Scientist: How does an antibody grip a largely helical surface that mixes charged side chains with nonpolar patches, when burying a polar group means stripping away its water? That is the problem at this site on a C_GCAxxG_C_C family protein from Rhodospirillales.

Target: MSERIETAIEIFGPENCNCSQAVAVAFGEDVGMEKPMAMDVARGFGGGIGRFGLTCGAVTGALMILGLKVSKDEPDEKKAKAKAYEMAGEFRTKFEARHGTMECKSLVGIDLSTEEGKKLNDEKKITRTLCPDFVRTAAEILDDMV

Starting antibody Fv: VH: QVQLQESGPGLVAPSQSLSITCTVSGFPLILNNVNWVRQPPGKGLEWLGMIWPAGRTSYNSALKSRLSISKDNSKSQVFLKMNSLHTDDTARYYCARTKGGETDYWGQGTTLTVSS VL: DIVLTQSPASLSASVGETVTITCRASGNIFNLLAWYQQKQGKSPQLLVYSGSKLADGVPSRFSGSGSGTQYSLKINSLQPEDFGSYYCQHLGAKSSTFGGGTKLEIK

Predicted starting complex, target first:
Amino acid sequence: MSERIETAIEIFGPENCNCSQAVAVAFGEDVGMEKPMAMDVARGFGGGIGRFGLTCGAVTGALMILGLKVSKDEPDEKKAKAKAYEMAGEFRTKFEARHGTMECKSLVGIDLSTEEGKKLNDEKKITRTLCPDFVRTAAEILDDMV
Amino acid sequence: QVQLQESGPGLVAPSQSLSITCTVSGFPLILNNVNWVRQPPGKGLEWLGMIWPAGRTSYNSALKSRLSISKDNSKSQVFLKMNSLHTDDTARYYCARTKGGETDYWGQGTTLTVSS
Amino acid sequence: DIVLTQSPASLSASVGETVTITCRASGNIFNLLAWYQQKQGKSPQLLVYSGSKLADGVPSRFSGSGSGTQYSLKINSLQPEDFGSYYCQHLGAKSSTFGGGTKLEIK
């Protein structure tokens, strides 16, 4: 297992990093993003964009890394945009093949934006149990692409 | 250490329903996908569907209207139900674990014969 | 849905030969492809996943390759225990499908 993959999983633990921060920090230096910037830029994407259950934070963190990778490799803006979208599509297809969706709410089976969902999550530790696998998947796909 | 075991009725009449249980050990269902696959006698493998860790399901589109997959995480059991059986549903039915994109452990399978 | 066309449907070969089985997908599957061996009366066993990654315990004479829509399983230096049936599988988000299978028989 790549050192970056294990780092993403370790960062996601109890040290207050969300999935997006964990992925962005673990891969950020390889694409020219230092840890403080990665923490800051990715902060709002936890819980499927601020706990609303939208796109999984591991996915949004990965897309930030892919965007920076493209910027390093492709100076032409039109080609850079086209390449970034192509890489996002490949990432999406691979992530969805493993987990069925990129939507946080669907991935974890609860709505964290509701009192019922938050209570159930606190009692059953649902995100703590499931989300490490989403971080691992995103990191594994990135390891092949970056 | 990882094991999957299918159990089902063996023989069922046409138009009736099938219920097969996959009992697993050595891994938690909350962290793993379980697939159902069947194989008619002398024929190839046919994917039926899967259940994701959080309980969502995906089904073979040609069979979706007749299939239902569910699970009980605390009992380590996955259930396959199929309605409106035909004789061409006669097959060996397998459950299999997928983790990390790798479908690495299969049950022995259980044979279903649909016959009047 | 992705359709997999596996070929040949049957193959006879001698011990020590090298054989190749192919699997063509109806669209790009991004290496989301696995290969299985199934011996008569037994459950399928995983050989290759992610297009080219060898499963634990599988002899190195097996190899998977390919990208896009074209994939292959190669068996170098065929052994007596290698005869049986082989299947490719695409693992997609909404569905999965198997190829039609290849029976490998020893001459």

Colleague: Structures and outcomes here are computed, not measured, with each effect drawn from comparing predicted interfaces. Numbering runs sequentially along each chain. Antibody residues carry HC or LC, for heavy or light chain, and unprefixed residues are the target's. Each mutant is compared with the baseline, the best design so far.

Scientist: Take HC A to N at position 54, with LC F to L at 30 and A to P at 93. Do they favour binding?

Colleague: They are predicted to favour it, and become the baseline. HC N54 trades alanine's contact with V108 for a hydrogen bond to the S106 backbone. LC L30 still lies against E90 and T93, while LC P93 extends its reach from E96 to T93 and A97. HC L31 picks up L130, though some other heavy-chain contacts lapse. The amide and the proline ring both plausibly help, but neither is tested alone.

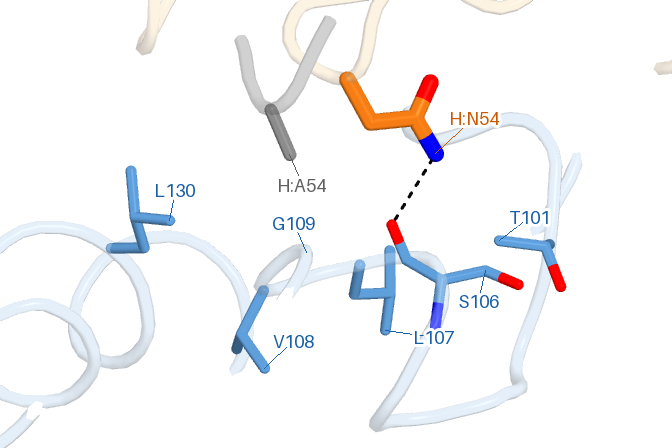
HC A to N at position 54 near S106, L107 and V108, with the old side chain gray, the new one orange and target residues blue. The close-ups each come from a single predicted structure, whose polar contacts are dashed; the text follows the consensus of the predictions, so the two can differ.

Scientist: Do HC I to Y at position 30 and G to E at 100 improve complementarity?

Colleague: No, predicted binding worsens. HC Y30 meets L130 as isoleucine does, and HC E100 only grazes R98, as glycine does, forming no salt bridge. The contacts don't explain the loss.

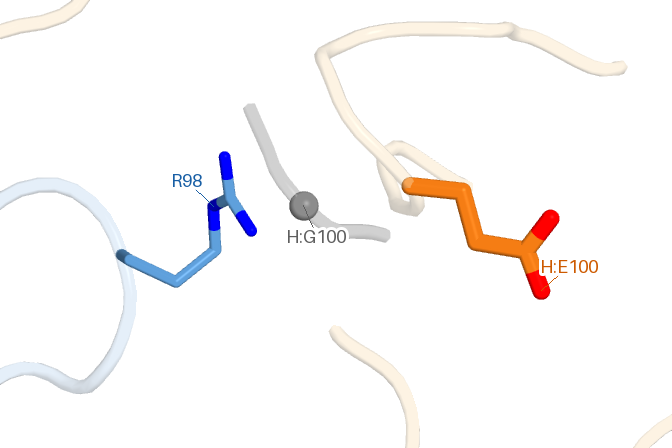
HC G to E at position 100 beside R98.

Scientist: How does a mutant bind with HC L to I at position 31, plus LC L to I at 30 and G to N at 92?

Colleague: Far more weakly than the baseline, by prediction. No reliable bound arrangement emerges. The original leucines rest on L130 and on E90 and T93. Isoleucine branches closer to the backbone and may fit poorly, but LC N92 could equally be responsible.

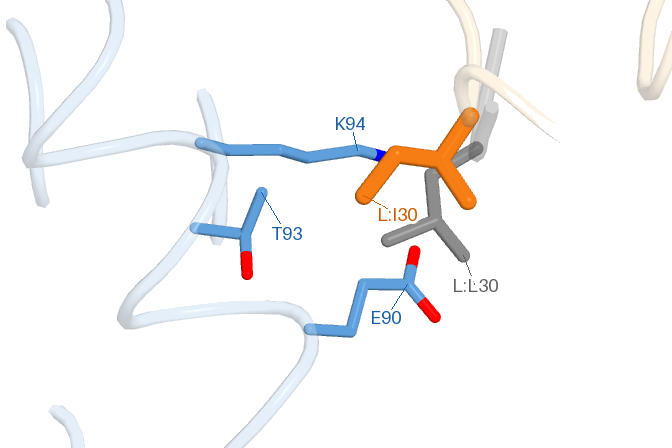
LC L to I at position 30, with E90, T93 and K94.

Scientist: What about HC R to G at position 56 and G to V at 100, with LC L to W at 30?

Colleague: They disfavour binding in the model. HC G56 gives up arginine's hydrogen bond to the G100 backbone, and HC N54 loses its packing on S106. HC V100 presses against R98 and HC L31 gains a backbone hydrogen bond there, apparently without compensating. LC W30 reaches the same residues as leucine despite its bulk.

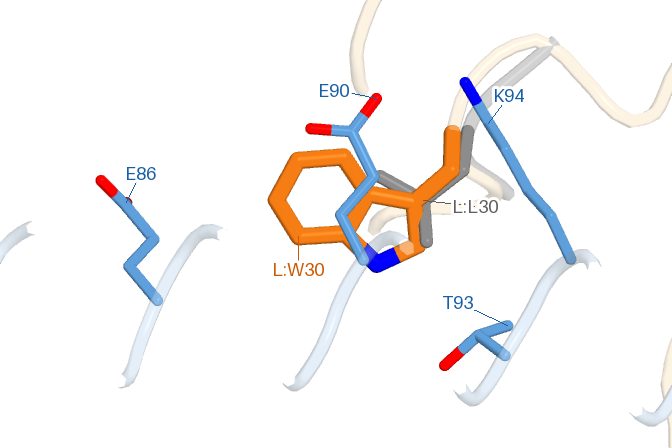
LC L to W at position 30, with E86, E90, T93 and K94.

Scientist: Does HC R to G at position 56, paired with S to R at 58, improve the fit?

Colleague: Yes, predicted binding improves, and both carry forward. The hydrogen bond from HC position 56 again disappears, while HC R58 brushes G100, which serine does not steadily reach. The arginine may sit better at its new position, though so light a contact explains little.

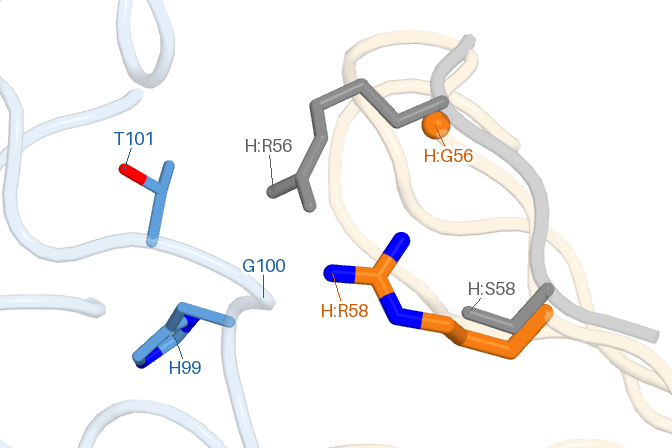
HC R to G at position 56 and S to R at 58, near H99, G100 and T101.

Scientist: How does HC N to Y at position 33 compare?

Colleague: It is expected to bind more weakly. Asparagine hydrogen-bonds to the R98 backbone, whereas tyrosine only skims A97 and R98. The salt bridge from HC K99 to D133 goes too. This lone substitution suggests that a compact polar group fits where a large ring disturbs its neighbours.

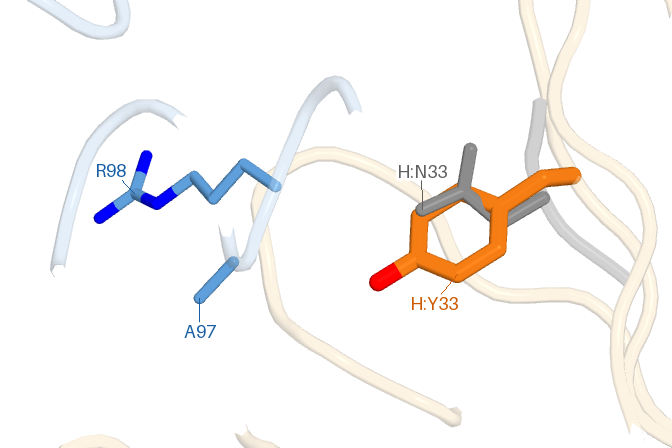
HC N to Y at position 33 beside A97 and R98.

Scientist: Is binding favoured by HC K to E at position 99 and G to Q at 100, with LC P to H at 93?

Colleague: It is strongly disfavoured in the prediction. HC E99 loses the salt bridge to D133, and swapping a positive charge for a negative one near that aspartate is a likely cause. Still, HC Q100 now leans on R136, and LC H93 covers proline's partners with a different shape, so the blame may be shared.

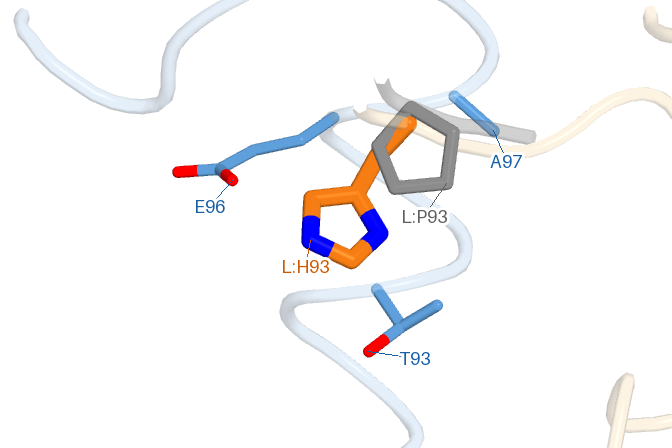
LC P to H at position 93, with T93, E96 and A97.

Scientist: Does complementarity improve with HC W to N at position 52 and G to L at 101, plus LC G to Y at 92?

Colleague: No, modelled binding worsens sharply, and the antibody finds no convincing placement. Asparagine lacks the broad ring that covers H99 and G100. Both glycines also sit close to the target, where added bulk could crowd it.

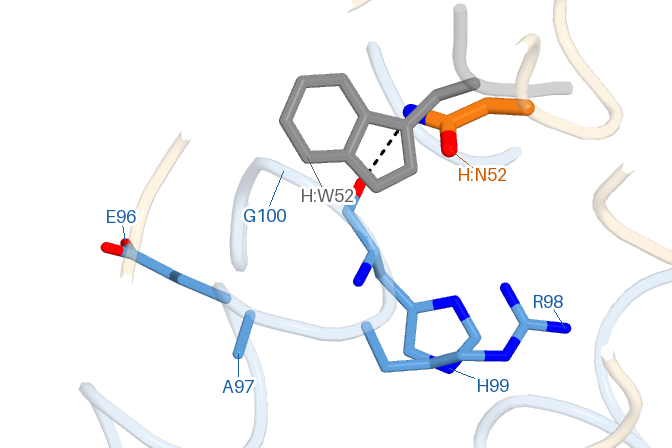
HC W to N at position 52, with the target stretch from E96 to G100.

Scientist: How does HC W to F at position 52 bind on its own?

Colleague: More tightly, the prediction says, so it joins the baseline. Tryptophan hydrogen-bonds to the R98 backbone and covers H99 and G100. Phenylalanine forfeits that bond but lies against all three. The smaller ring seems to seat better where the helix ends, making shape worth more than that hydrogen bond.

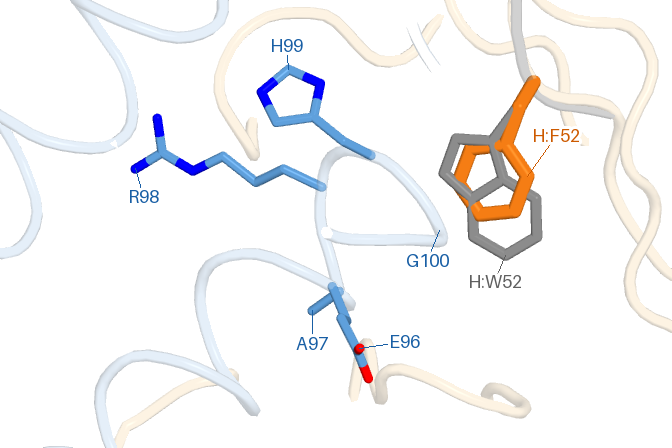
HC W to F at position 52, with the target stretch from E96 to G100.

Scientist: Do HC F to W at position 52 and G to R at 56, with LC P to A at 93, favour binding?

Colleague: They are predicted to disfavour it greatly. HC W52 regains its hydrogen bond and HC R56 meets T101, but LC A93 lets go of T93. HC R58 also loses a hydrogen bond that it makes to the G100 backbone in the baseline. The bulkier neighbours may displace it.

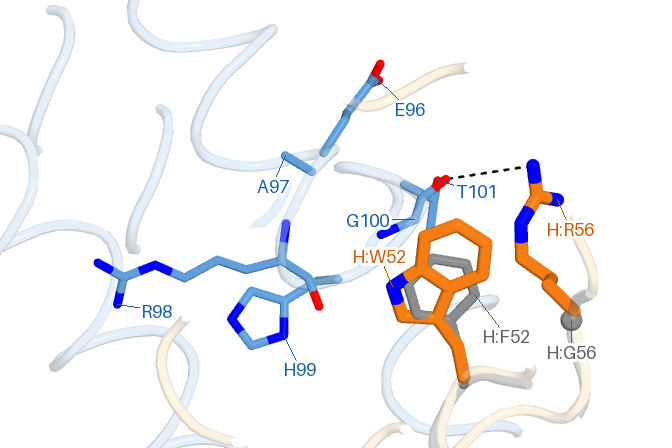
HC F to W at position 52 and G to R at 56, with E96 through T101.

Scientist: Is the fit better with HC F to W at position 52 and G to F at 101, plus LC L to G at 30?

Colleague: No, computed binding is much worse. HC F101 gains contact with K94, R98 and I141, but LC G30 abandons E90 and T93. With HC W52 back, the bond from HC R58 to G100 again vanishes, hinting that the larger ring interferes with it.

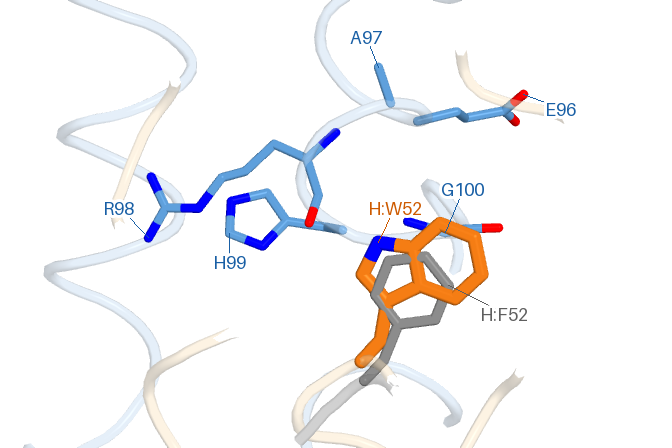
HC F to W at position 52, with E96 through G100.

Scientist: How does the mutant with HC P to L at position 28, P to A at 53 and E to K at 102 bind?

Colleague: It is predicted to bind more tightly, and all three are kept. None of these positions steadily touches the target before or after, though HC N54 gains contact with L107. Removing the neighbouring proline may let its loop settle, but the contacts cannot say which substitution matters.

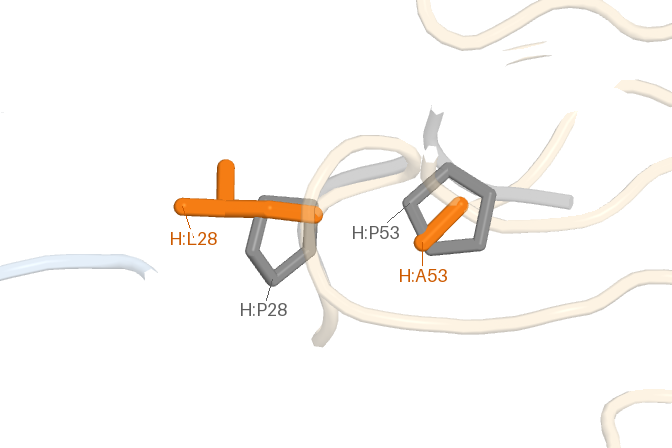
HC P to L at position 28 and P to A at 53, with no target residue close enough to draw.

Scientist: Do HC L to I at position 31, F to D at 52 and G to Q at 101 favour binding?

Colleague: They heavily disfavour it in the model, leaving no dependable pose. HC L31 normally rests on T129 and L130, and HC F52 on R98, H99 and G100. Putting aspartate in the ring's place could bury an unpaired charge, although the other substitutions may also hurt.

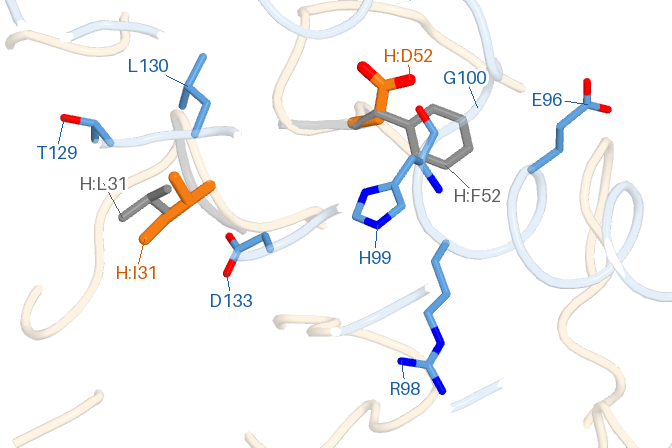
HC F to D at position 52 and L to I at 31, laid onto the baseline pose near R98, H99, G100, T129 and L130.

Scientist: Does HC G to A at position 101, with LC L to K at 30 and G to Q at 92, improve complementarity?

Colleague: No, expected binding worsens. LC K30 lies against E90 and T93 as leucine does, without forming a salt bridge. HC A101 and LC Q92 make only glancing contact. HC I30 gains packing on L130 while LC L32 loses A97, so the interface may shift unfavourably.

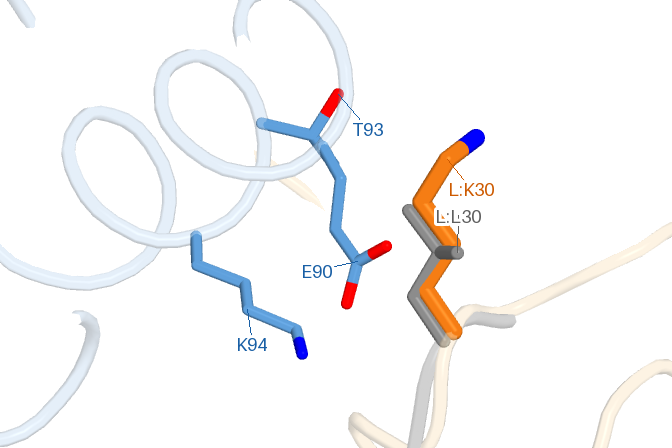
LC L to K at position 30, with E90, T93 and K94.

Scientist: How do HC I to H at position 30, F to Q at 52 and N to K at 54 compare?

Colleague: That mutant is modelled to bind far more weakly. HC Q52 hardly reaches H99 and G100, HC K54 loses the S106 hydrogen bond, and HC H30 has no steady partner. HC L31 also leaves L130, and HC R58 loses its bond to G100. Flexible polar side chains seem poor replacements for a fitted ring and a short amide.

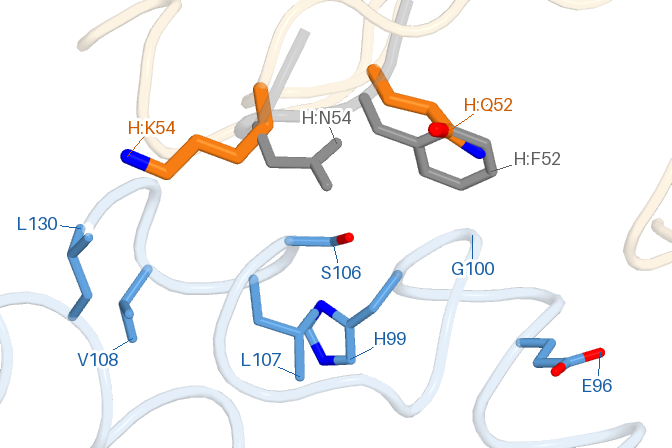
HC N to K at position 54 and F to Q at 52, near H99, G100, S106 and L107.

Scientist: Do HC L to R at position 31 and G to Y at 100 favour or disfavour binding?

Colleague: Neither, as far as the prediction can tell, so the baseline stays. HC R31 exchanges packing on T129 and L130 for a salt bridge with D133. HC Y100 hydrogen-bonds to D133 and rests against it and R136. These gains may just offset the lost packing and the cost of shedding water.

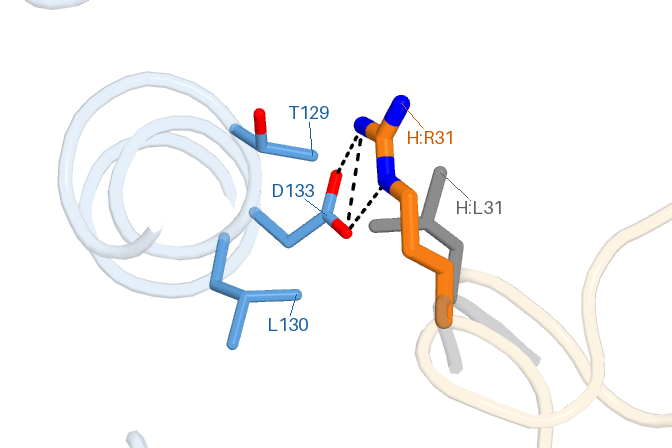
HC L to R at position 31, with T129, L130 and D133.

Scientist: Do HC G to F at position 100, with LC L to Y at 32 and L to P at 91, improve the fit?

Colleague: No, predicted binding worsens. HC F100 reaches R136, LC Y32 keeps leucine's partners, and both LC Y32 and LC L30 gain hydrogen bonds involving backbone at K94. LC P91 still just grazes A97. These contacts don't account for the decline, though proline might strain its loop.

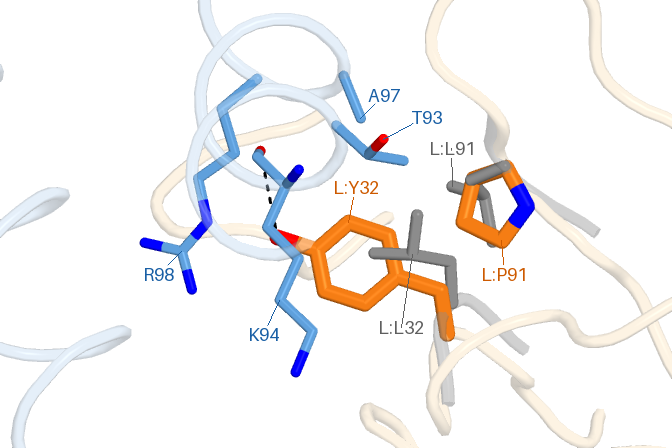
LC L to Y at position 32 and L to P at 91, with T93, K94, A97 and R98.

Scientist: Which design comes out best overall?

Colleague: The one carrying HC L28, F52, A53, N54, G56, R58 and K102, with LC L30 and P93. It is predicted to bind far better than the start, with a confidently modelled interface.

Final design: VH: QVQLQESGPGLVAPSQSLSITCTVSGFLLILNNVNWVRQPPGKGLEWLGMIFANGGTRYNSALKSRLSISKDNSKSQVFLKMNSLHTDDTARYYCARTKGGKTDYWGQGTTLTVSS VL: DIVLTQSPASLSASVGETVTITCRASGNILNLLAWYQQKQGKSPQLLVYSGSKLADGVPSRFSGSGSGTQYSLKINSLQPEDFGSYYCQHLGPKSSTFGGGTKLEIK

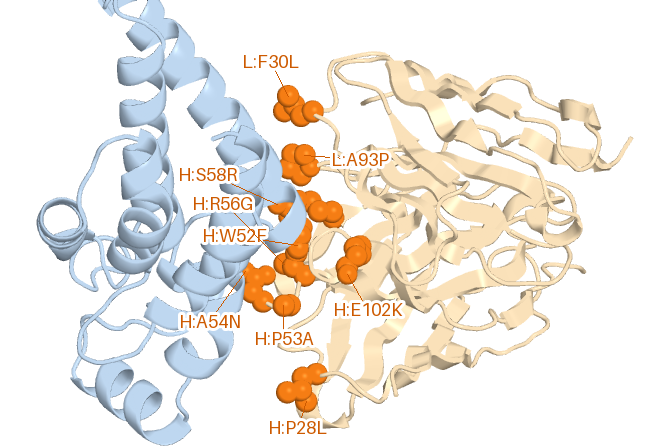
The final complex, with the target pale blue, the antibody pale orange and side chains that differ from the start as orange spheres.

Scientist: So what does this target want from a binder?

Colleague: The predictions favour phenylalanine at HC 52 against R98, H99 and G100, surrounded by side chains that hydrogen-bond to the target's backbone: HC N33 to R98, HC N54 to S106 and HC R58 to G100. Modest nonpolar side chains cover the helices, with LC L30, L32 and P93 along E90 to A97, and HC L31 on T129 and L130. Lysines at HC 99 and LC 53 pair with D133 and D144, though the latter is never varied.

The clearest things to avoid are tryptophan at HC 52 and tyrosine at HC 33. Evidence from combined substitutions also argues against polar residues at HC 52, an acid at HC 99, and enlarging the glycines at HC 101 and LC 92. In these predictions, an extra hydrogen bond is no guarantee of a gain, and is best sought where it leaves the surrounding fit intact.